Side-chain swaps in a minibinder against RsfS

The target is the bacterial ribosomal silencing factor RsfS.

Target sequence: MTKRTPPEGQELLELCATLLGDKHVLDMHAYDMRGRSSITDFYLVGTVRNSRQMKAAAVNLTQQLKKLGVRPLHRDGGMLSTWVVLDYLDCIVHLFTPETRQYYDIESMWQEHETALQPHGASAGTQ

Starting binder: EEEEEEGGETEEEKRERYRRVLEEFEQLLEKIKDDEDLQGLYSYADFAYFAVKEKGEKITRSQLRKAQRLLNDLREEVEERAREREEEEEQ

Predicted starting complex, target first:
Amino acid sequence: MTKRTPPEGQELLELCATLLGDKHVLDMHAYDMRGRSSITDFYLVGTVRNSRQMKAAAVNLTQQLKKLGVRPLHRDGGMLSTWVVLDYLDCIVHLFTPETRQYYDIESMWQEHETALQPHGASAGTQ
Amino acid sequence: EEEEEEGGETEEEKRERYRRVLEEFEQLLEKIKDDEDLQGLYSYADFAYFAVKEKGEKITRSQLRKAQRLLNDLREEVEERAREREEEEEQ
């Protein structure tokens, strides 16, 4: 229904969160990088349980965004077994296994800059 | 909350460590910013750098230790990939 230009900015962030939630990515948090990072507007971080879920979430995100005219910078990060980066310019997605995410725990320093995601996706469950 | 898990570090020493960690993140980011193969590492280093910088003096020793750990792991990965790339070009 929506006649539109490709989503960008916060709209893209929220769409990414929805699509990742559709693939059961958990504990998603977003951070506003505007004025702080030169490479993106938002970071979106989420947890995947294993490499199969990681791949499925990444493929679905890529395919669905492509239908809306959003093209990735084809960068899949340097640590594919436990950490993947998906770069969509306005939003960079980081997917981690739980152990890797907790090991580094960088997000604990960003709590004051966390931007709200719309209450949708993972918290509602699929039931 | 401020248990100072390590107990051996003075506030002055923590402040020096904080400045050093920031400088090392900046050096790492500068070194890899134009390397397309390292953009995933750059992205996470950048996220961590700004987190550490924005937290400032409120950073806990535990948070600083975790940031330093990531910094060290990223530096090792960068060096390892640079070495592998040069060896492949040489062969």
């Amino acid at each position: 229904m929506t006649k539109r230009t490709p989503p960008e900015g916060q709209e893209l962030l929220e769409l990414c969160a929805t699509l990742l939630g559709d693939k059961h990515v958990l504990d998603m948090h977003a951070y506003d990088m505007r004025g702080r990072s030169s490479i993106t507007d938002f970071y979106l971080v989420g947890t995947v349980r294993n490499s199969r879920q990681m791949k499925a979430a990444a493929v679905n995100l890529t395919q669905q965004l492509k239908k809306l005219g959003v093209r990735p910078l084809h960068r899949d990060g340097g640590m594919l077994s436990t950490w993947v980066v998906l770069d969509y310019l306005d939003c960079i997605v980081h997917l981690f296994t739980p152990e890797t995410r907790q090991y580094y725990d960088i997000e604990s320093m960003w709590q004051e800059h966390e931007t709200a995601l719309q209450p949708h996706g993972a918290s509602a469950g699929t039931q | 909350e401020e248990e100072e898990e390590e107990g051996g570090e003075t506030e002055e020493e923590k402040r020096e460590r904080y400045r050093r960690v920031l400088e090392e993140f900046e050096q790492l980011l500068e070194k890899i910013k134009d390397d397309e193969d390292l953009q995933g590492l750059y992205s996470y280093a950048d996220f961590a750098y700004f987190a550490v910088k924005e937290k400032g003096e409120k950073i806990t020793r535990s948070q600083l230790r975790k940031a330093q750990r990531l910094l060290n792991d990223l530096r090792e990965e960068v060096e390892e990939r640079a070495r592998e790339r040069e060896e492949e070009e040489e062969q």

All structures and outcomes here are computed predictions of the binding interface, not measurements.

The first variant is L70F, in the binder's third helix, where the leucine rests against the target's Y104 and I106. Predicted affinity declines from that of the starting design. The phenylalanine keeps Y104 and reaches W83 but leaves I106, and the binder's E54 and I59 also lose packing. The ring may be too bulky for this spot.

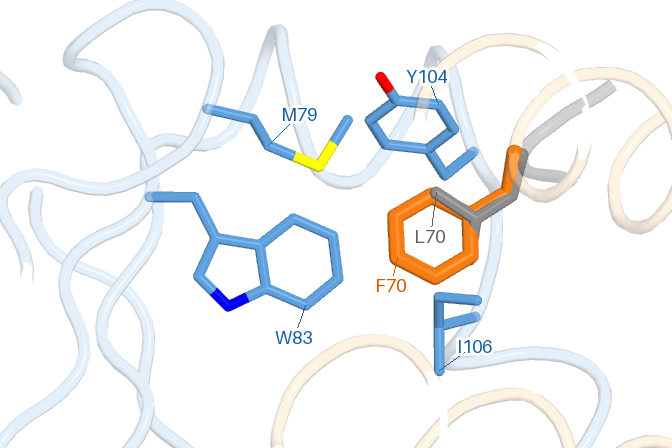
L70F beside the target's W83, Y104 and I106, with the old side chain gray, the new one orange and target residues blue. In every panel, a dashed line is a polar contact in that particular model; the description keeps to bonds found in a majority of the models.

D46H, in the second helix, replaces an aspartate that hydrogen-bonds to the target's S37. The binder bearing it is predicted to engage RsfS about as tightly as the starting design. Histidine lies against the target's I39 and bonds to Y43 instead, apparently an even trade.

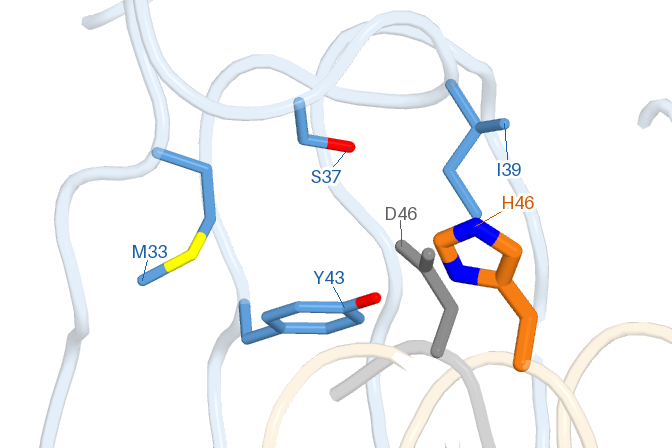
D46H with the target's S37, I39 and Y43.

K66R/E77K alters two third-helix residues: K66 forms a salt bridge with the target's D105, and E77 grazes its G78 and M79. The pair yields a binder of equivalent predicted affinity. Arginine keeps the bridge and adds contact with the target's Y104, while K77 finds no lasting partner. Preserving the charge pair probably explains why little changes.

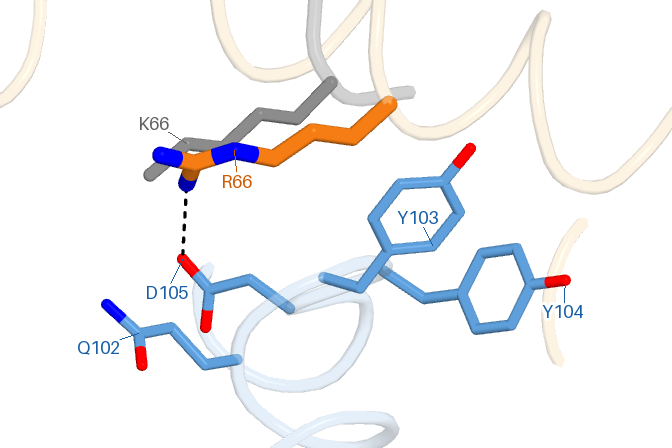
K66R with the target's Y104 and D105.

Q63E puts a charge on a third-helix residue lying against the target's M109. Predicted affinity holds level. Glutamate has nearly the shape of glutamine and keeps that contact. The starting design remains the current lead.

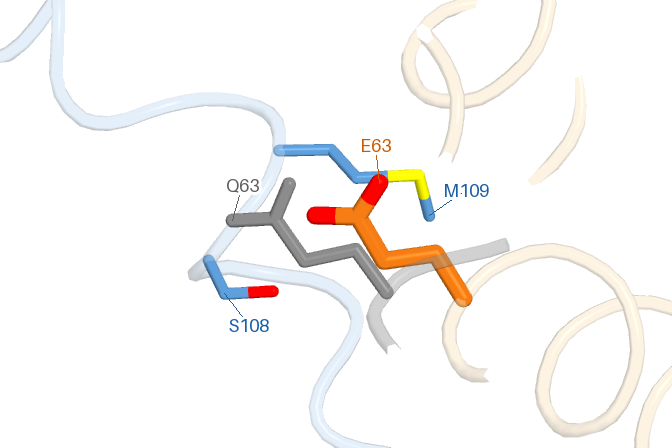
Q63E with the target's S108 and M109.

Y44M swaps a second-helix tyrosine that sits against the target's strand residues W83 and H94. This variant is predicted to bind more tightly and becomes the current lead. Methionine gives up H94 but keeps W83 and adds the target's G78, M79 and V85. A flexible, nonpolar chain seems to follow this surface better than a rigid ring.

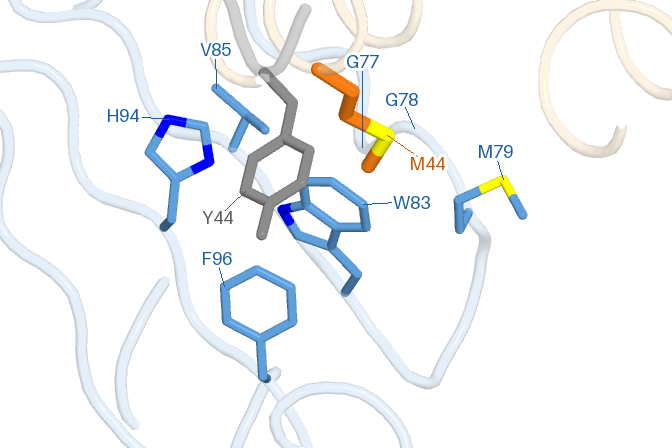
Y44M with the target's G78, M79, W83, V85 and H94.

F47L/F50A removes two rings from the second helix. F47 nestles among the target's Y43, H94, I106 and W110, and F50 covers its M33, R36, S37 and W110. Together the swaps yield a looser binder in the prediction. Leucine retains those four partners, while alanine keeps only W110. Reduced nonpolar packing is a plausible cause, but this variant cannot assign it to either swap.

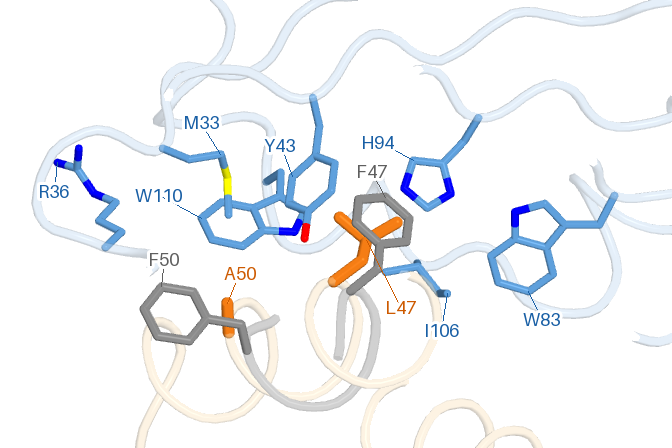
F47L/F50A with the target's M33, R36, Y43, H94, I106 and W110.

F50E changes only the ring that covers the target's M33, R36, S37 and W110. Predicted affinity improves, and the swap joins Y44M in the current lead. Glutamate touches only W110, as alanine did, and the binder's E54 regains packing against the target's H113. The contacts do not explain the gain, though an acid may suit the neighborhood of the target's R36. With the ring dispensable here, F47L becomes the likelier cause of the previous decline.

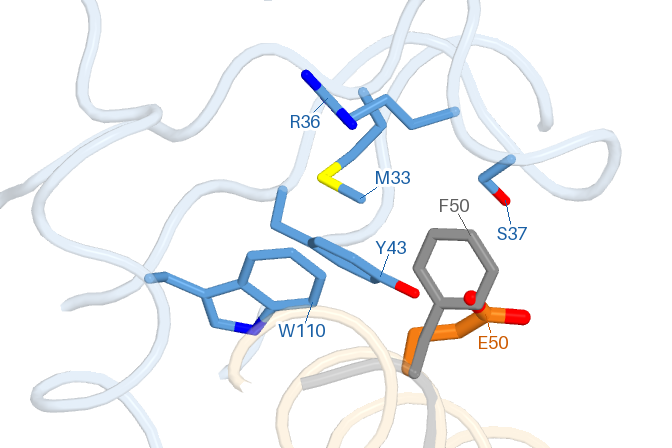
F50E with the target's M33, R36, S37 and W110.

A51G/R69N shortens two side chains. A51, in the second helix, touches the target's M109 and W110, while R69, in the third, lies against its Y103 and hydrogen-bonds to both that side chain and its backbone. The binder bearing the pair is predicted to engage more tightly, so both swaps enter the current lead. Each new residue only brushes the target, but the binder's F47 now reaches the target's V45. Less bulk may let the ring settle deeper, although neither swap can be credited alone.

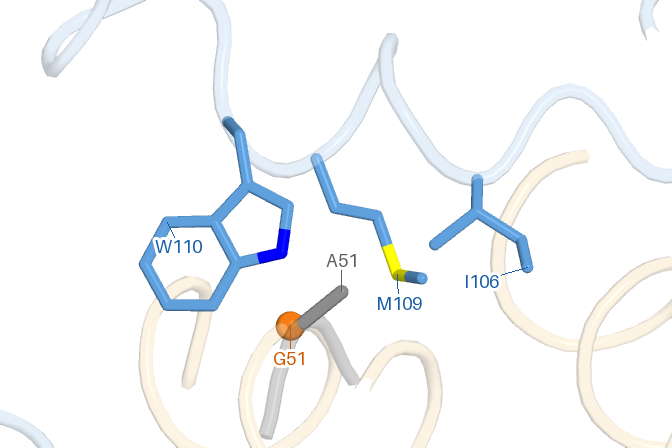
A51G with the target's I106, M109 and W110.

L70S replaces a leucine that now touches the target's W83, Y104 and I106. It yields a looser binder in the model. Serine reaches only Y104, and the binder's G40 loses a backbone hydrogen bond to the target's D76. Since phenylalanine also lost I106 and fared worse, this site appears to prefer a mid-sized aliphatic chain.

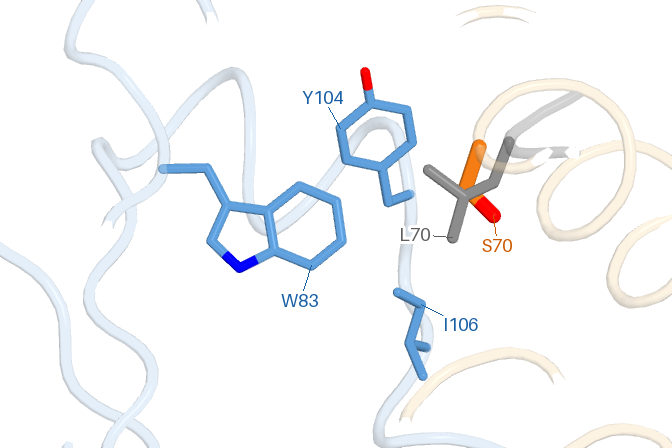
L70S with the target's W83, Y104 and I106.

K55M removes the charge from a second-helix residue resting on the target's M109. Predicted affinity is essentially unchanged, and the swap is not kept. Methionine makes the same contact, suggesting that the lysine's hydrocarbon stem matters more than its charged tip.

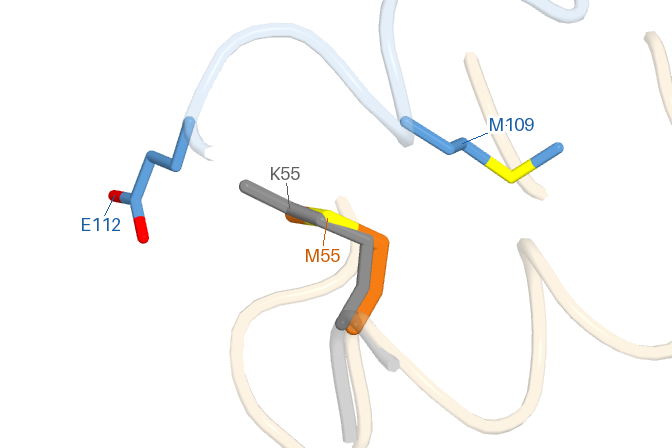
K55M with the target's M109 and E112.

F47M replaces the ring enclosed by the target's Y43, V45, H94, I106 and W110. This variant is predicted to bind far less tightly than the current lead. Methionine loses V45 and trades packing against W110 for a backbone hydrogen bond, while the binder's L70 parts from the target's W83. In this setting, a thin chain seems to fill the largely aromatic pocket poorly.

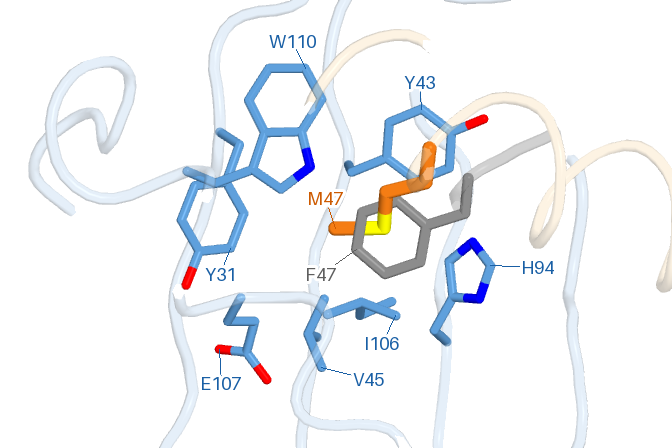
F47M with the target's Y43, V45, H94, I106 and W110.

A48E enlarges the neighboring alanine, which touches the target's I106. The swap yields a much looser binder in the prediction. Glutamate contacts the target's M109 instead, and the binder's S43, F47 and E54 each lose a packing partner. A long, charged chain probably cannot fit against I106 and disturbs the seating of the helix.

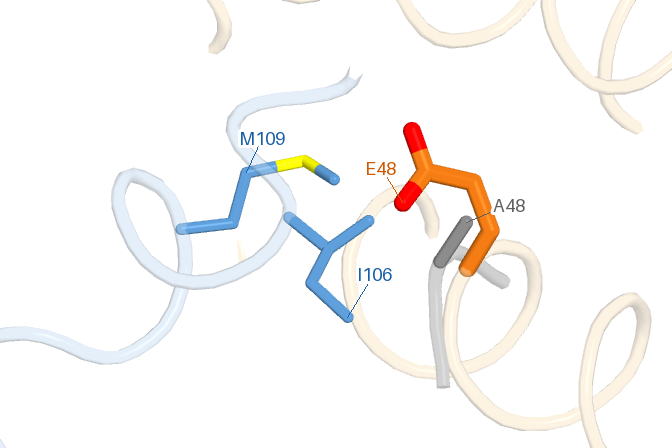
A48E with the target's I106 and M109.

F47L/G51P changes both the pocket phenylalanine and the glycine that skims the target's M109 and W110. Predicted affinity falls sharply. Leucine loses the target's V45 but gains W83, and proline presses against M109 and W110, while the binder's E54 loses W110. Proline lacks the amide hydrogen a helix needs and may distort this one, but its effect cannot be separated from losing the ring.

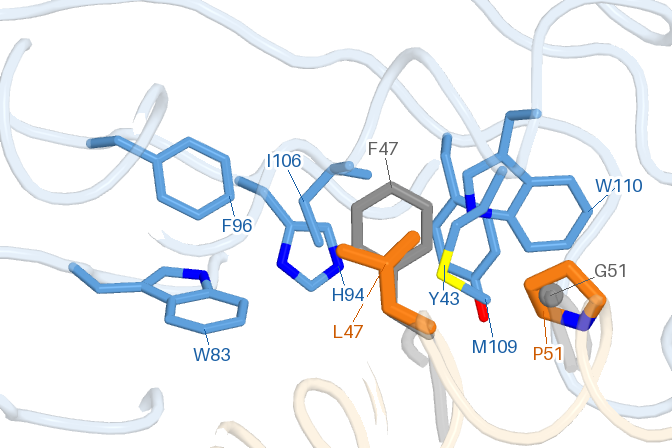
F47L/G51P with the target's Y43, W83, H94, I106, M109 and W110.

K66L replaces the lysine paired with the target's D105. The binder bearing it is predicted to engage less tightly. Leucine cannot form the salt bridge and only skims the target's Y103, Y104 and D105. Together with the tolerated arginine, this suggests that the position needs a positive charge.

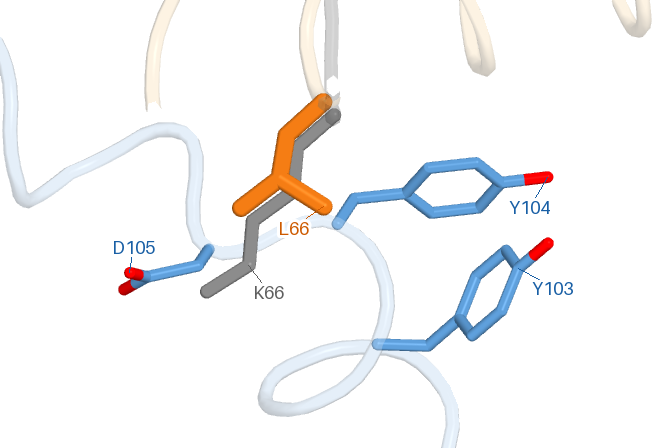
K66L with the target's Y103, Y104 and D105.

D46M/F47M swaps the pocket ring along with D46, which now lies against the target's I39 and hydrogen-bonds to its Y43. The pair yields a binder predicted to match the current lead, which stays in place. M46 keeps only I39, M47 behaves as it did alone, and the binder's E50 gains a hydrogen bond and packing with the target's S37. Since F47M alone was so costly, D46M appears to compensate, perhaps through that new contact or a better nonpolar match to I39.

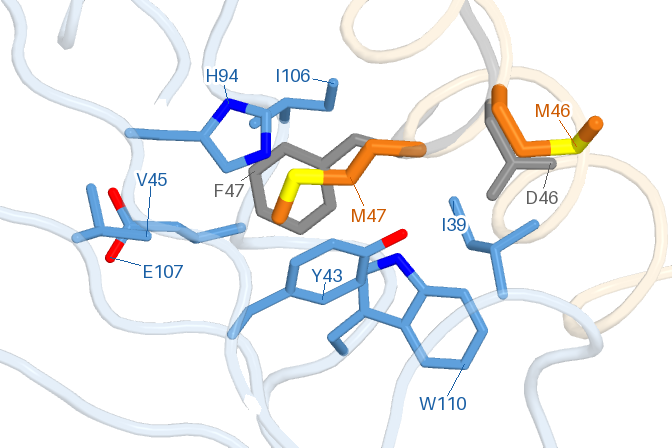
D46M/F47M with the target's I39, Y43, V45, H94, I106 and W110.

Q63K replaces a glutamine that, in the current lead, touches the target's M109 and hydrogen-bonds to the backbone of S108. Predicted affinity drops steeply. Lysine rests against S108 but loses both the bond and M109. Glutamate kept M109 and was tolerated in the starting design, so glutamine-like shape may be what counts.

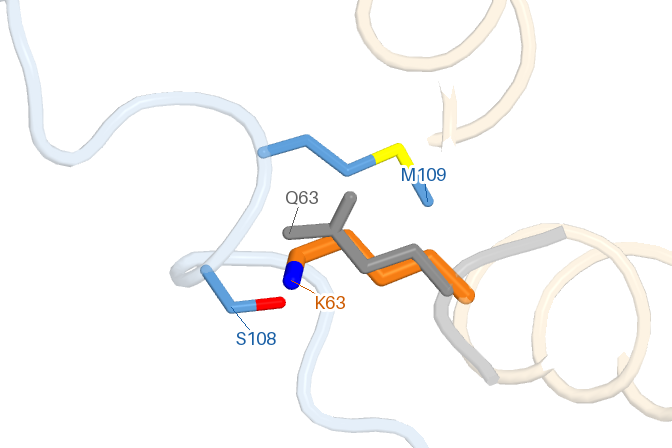
Q63K with the target's S108 and M109.

L38N/F47M combines the pocket swap with a change at a binder loop residue that grazes the target's D76. This variant is predicted to bind less tightly than the current lead. Asparagine stays just as peripheral, and M47 again misses the target's V45, though it keeps packing against W110. That may be why the decline is smaller than with F47M alone.

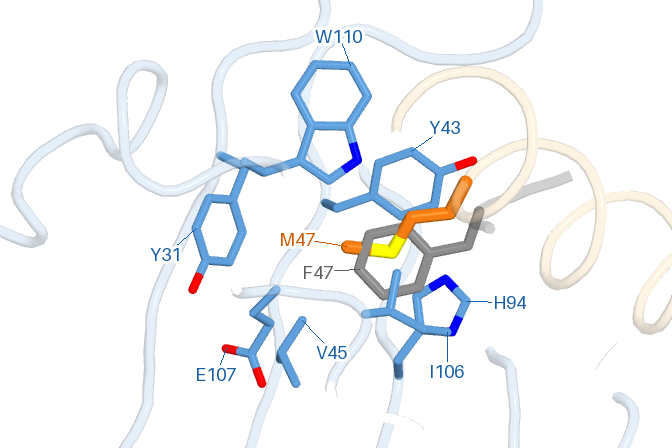
F47M, from the L38N/F47M variant, with the target's Y43, V45, H94, I106 and W110.

M44I changes the methionine that now spans the target's L80, W83 and V85. It yields a looser binder in the model. Isoleucine holds W83 and V85 but loses L80, and the binder's S43 slips off V85. Like the original tyrosine, this shorter, branched chain misses the target's loop, suggesting that methionine's flexible reach is its advantage.

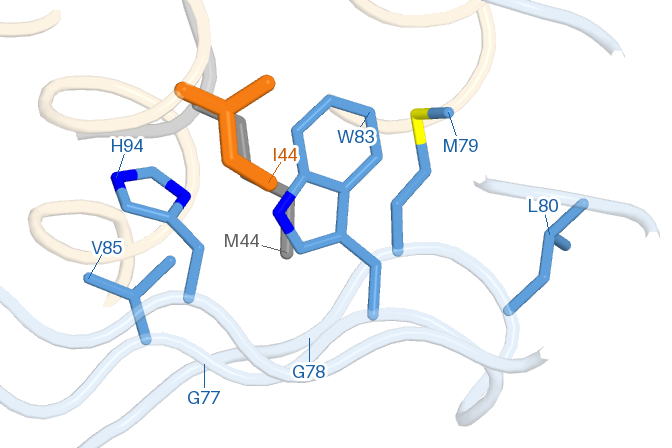
M44I with the target's L80, W83 and V85.

The best design carries Y44M/F50E/A51G/R69N. It has a confidently modelled interface and is predicted to bind far more tightly than the starting design.

Final binder: EEEEEEGGETEEEKRERYRRVLEEFEQLLEKIKDDEDLQGLYSMADFAYEGVKEKGEKITRSQLRKAQNLLNDLREEVEERAREREEEEEQ

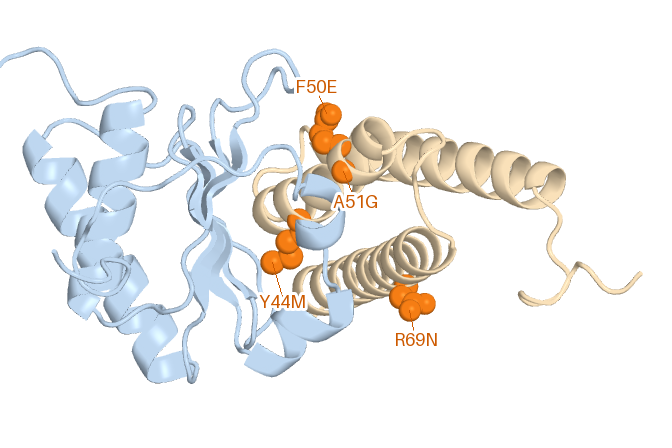
The final complex, with the target pale blue, the binder pale orange and side chains that differ from the start as orange spheres.

Against RsfS, the predictions favor a nonpolar core built from the binder's second and third helices. Position 47 does best with phenylalanine among the target's Y43, V45, H94, I106 and W110, with methionine breaking even only alongside D46M. Position 44 favors flexible methionine across the target's L80, W83 and V85, and position 70 favors leucine against its W83, Y104 and I106. A small residue suits position 48, and glycine at 51 does well in combination with asparagine at 69.

Around that core, the predictions favor a positive charge at binder position 66 for the target's D105, glutamine at 63 for its S108 and M109, and glutamate over phenylalanine at 50. Positions 46 and 55 are more forgiving. The swaps to avoid are a ring or a small polar residue at 70, glutamate at 48, lysine at 63, leucine at 66, isoleucine at 44 and, on less direct evidence, leucine at 47 and proline at 51.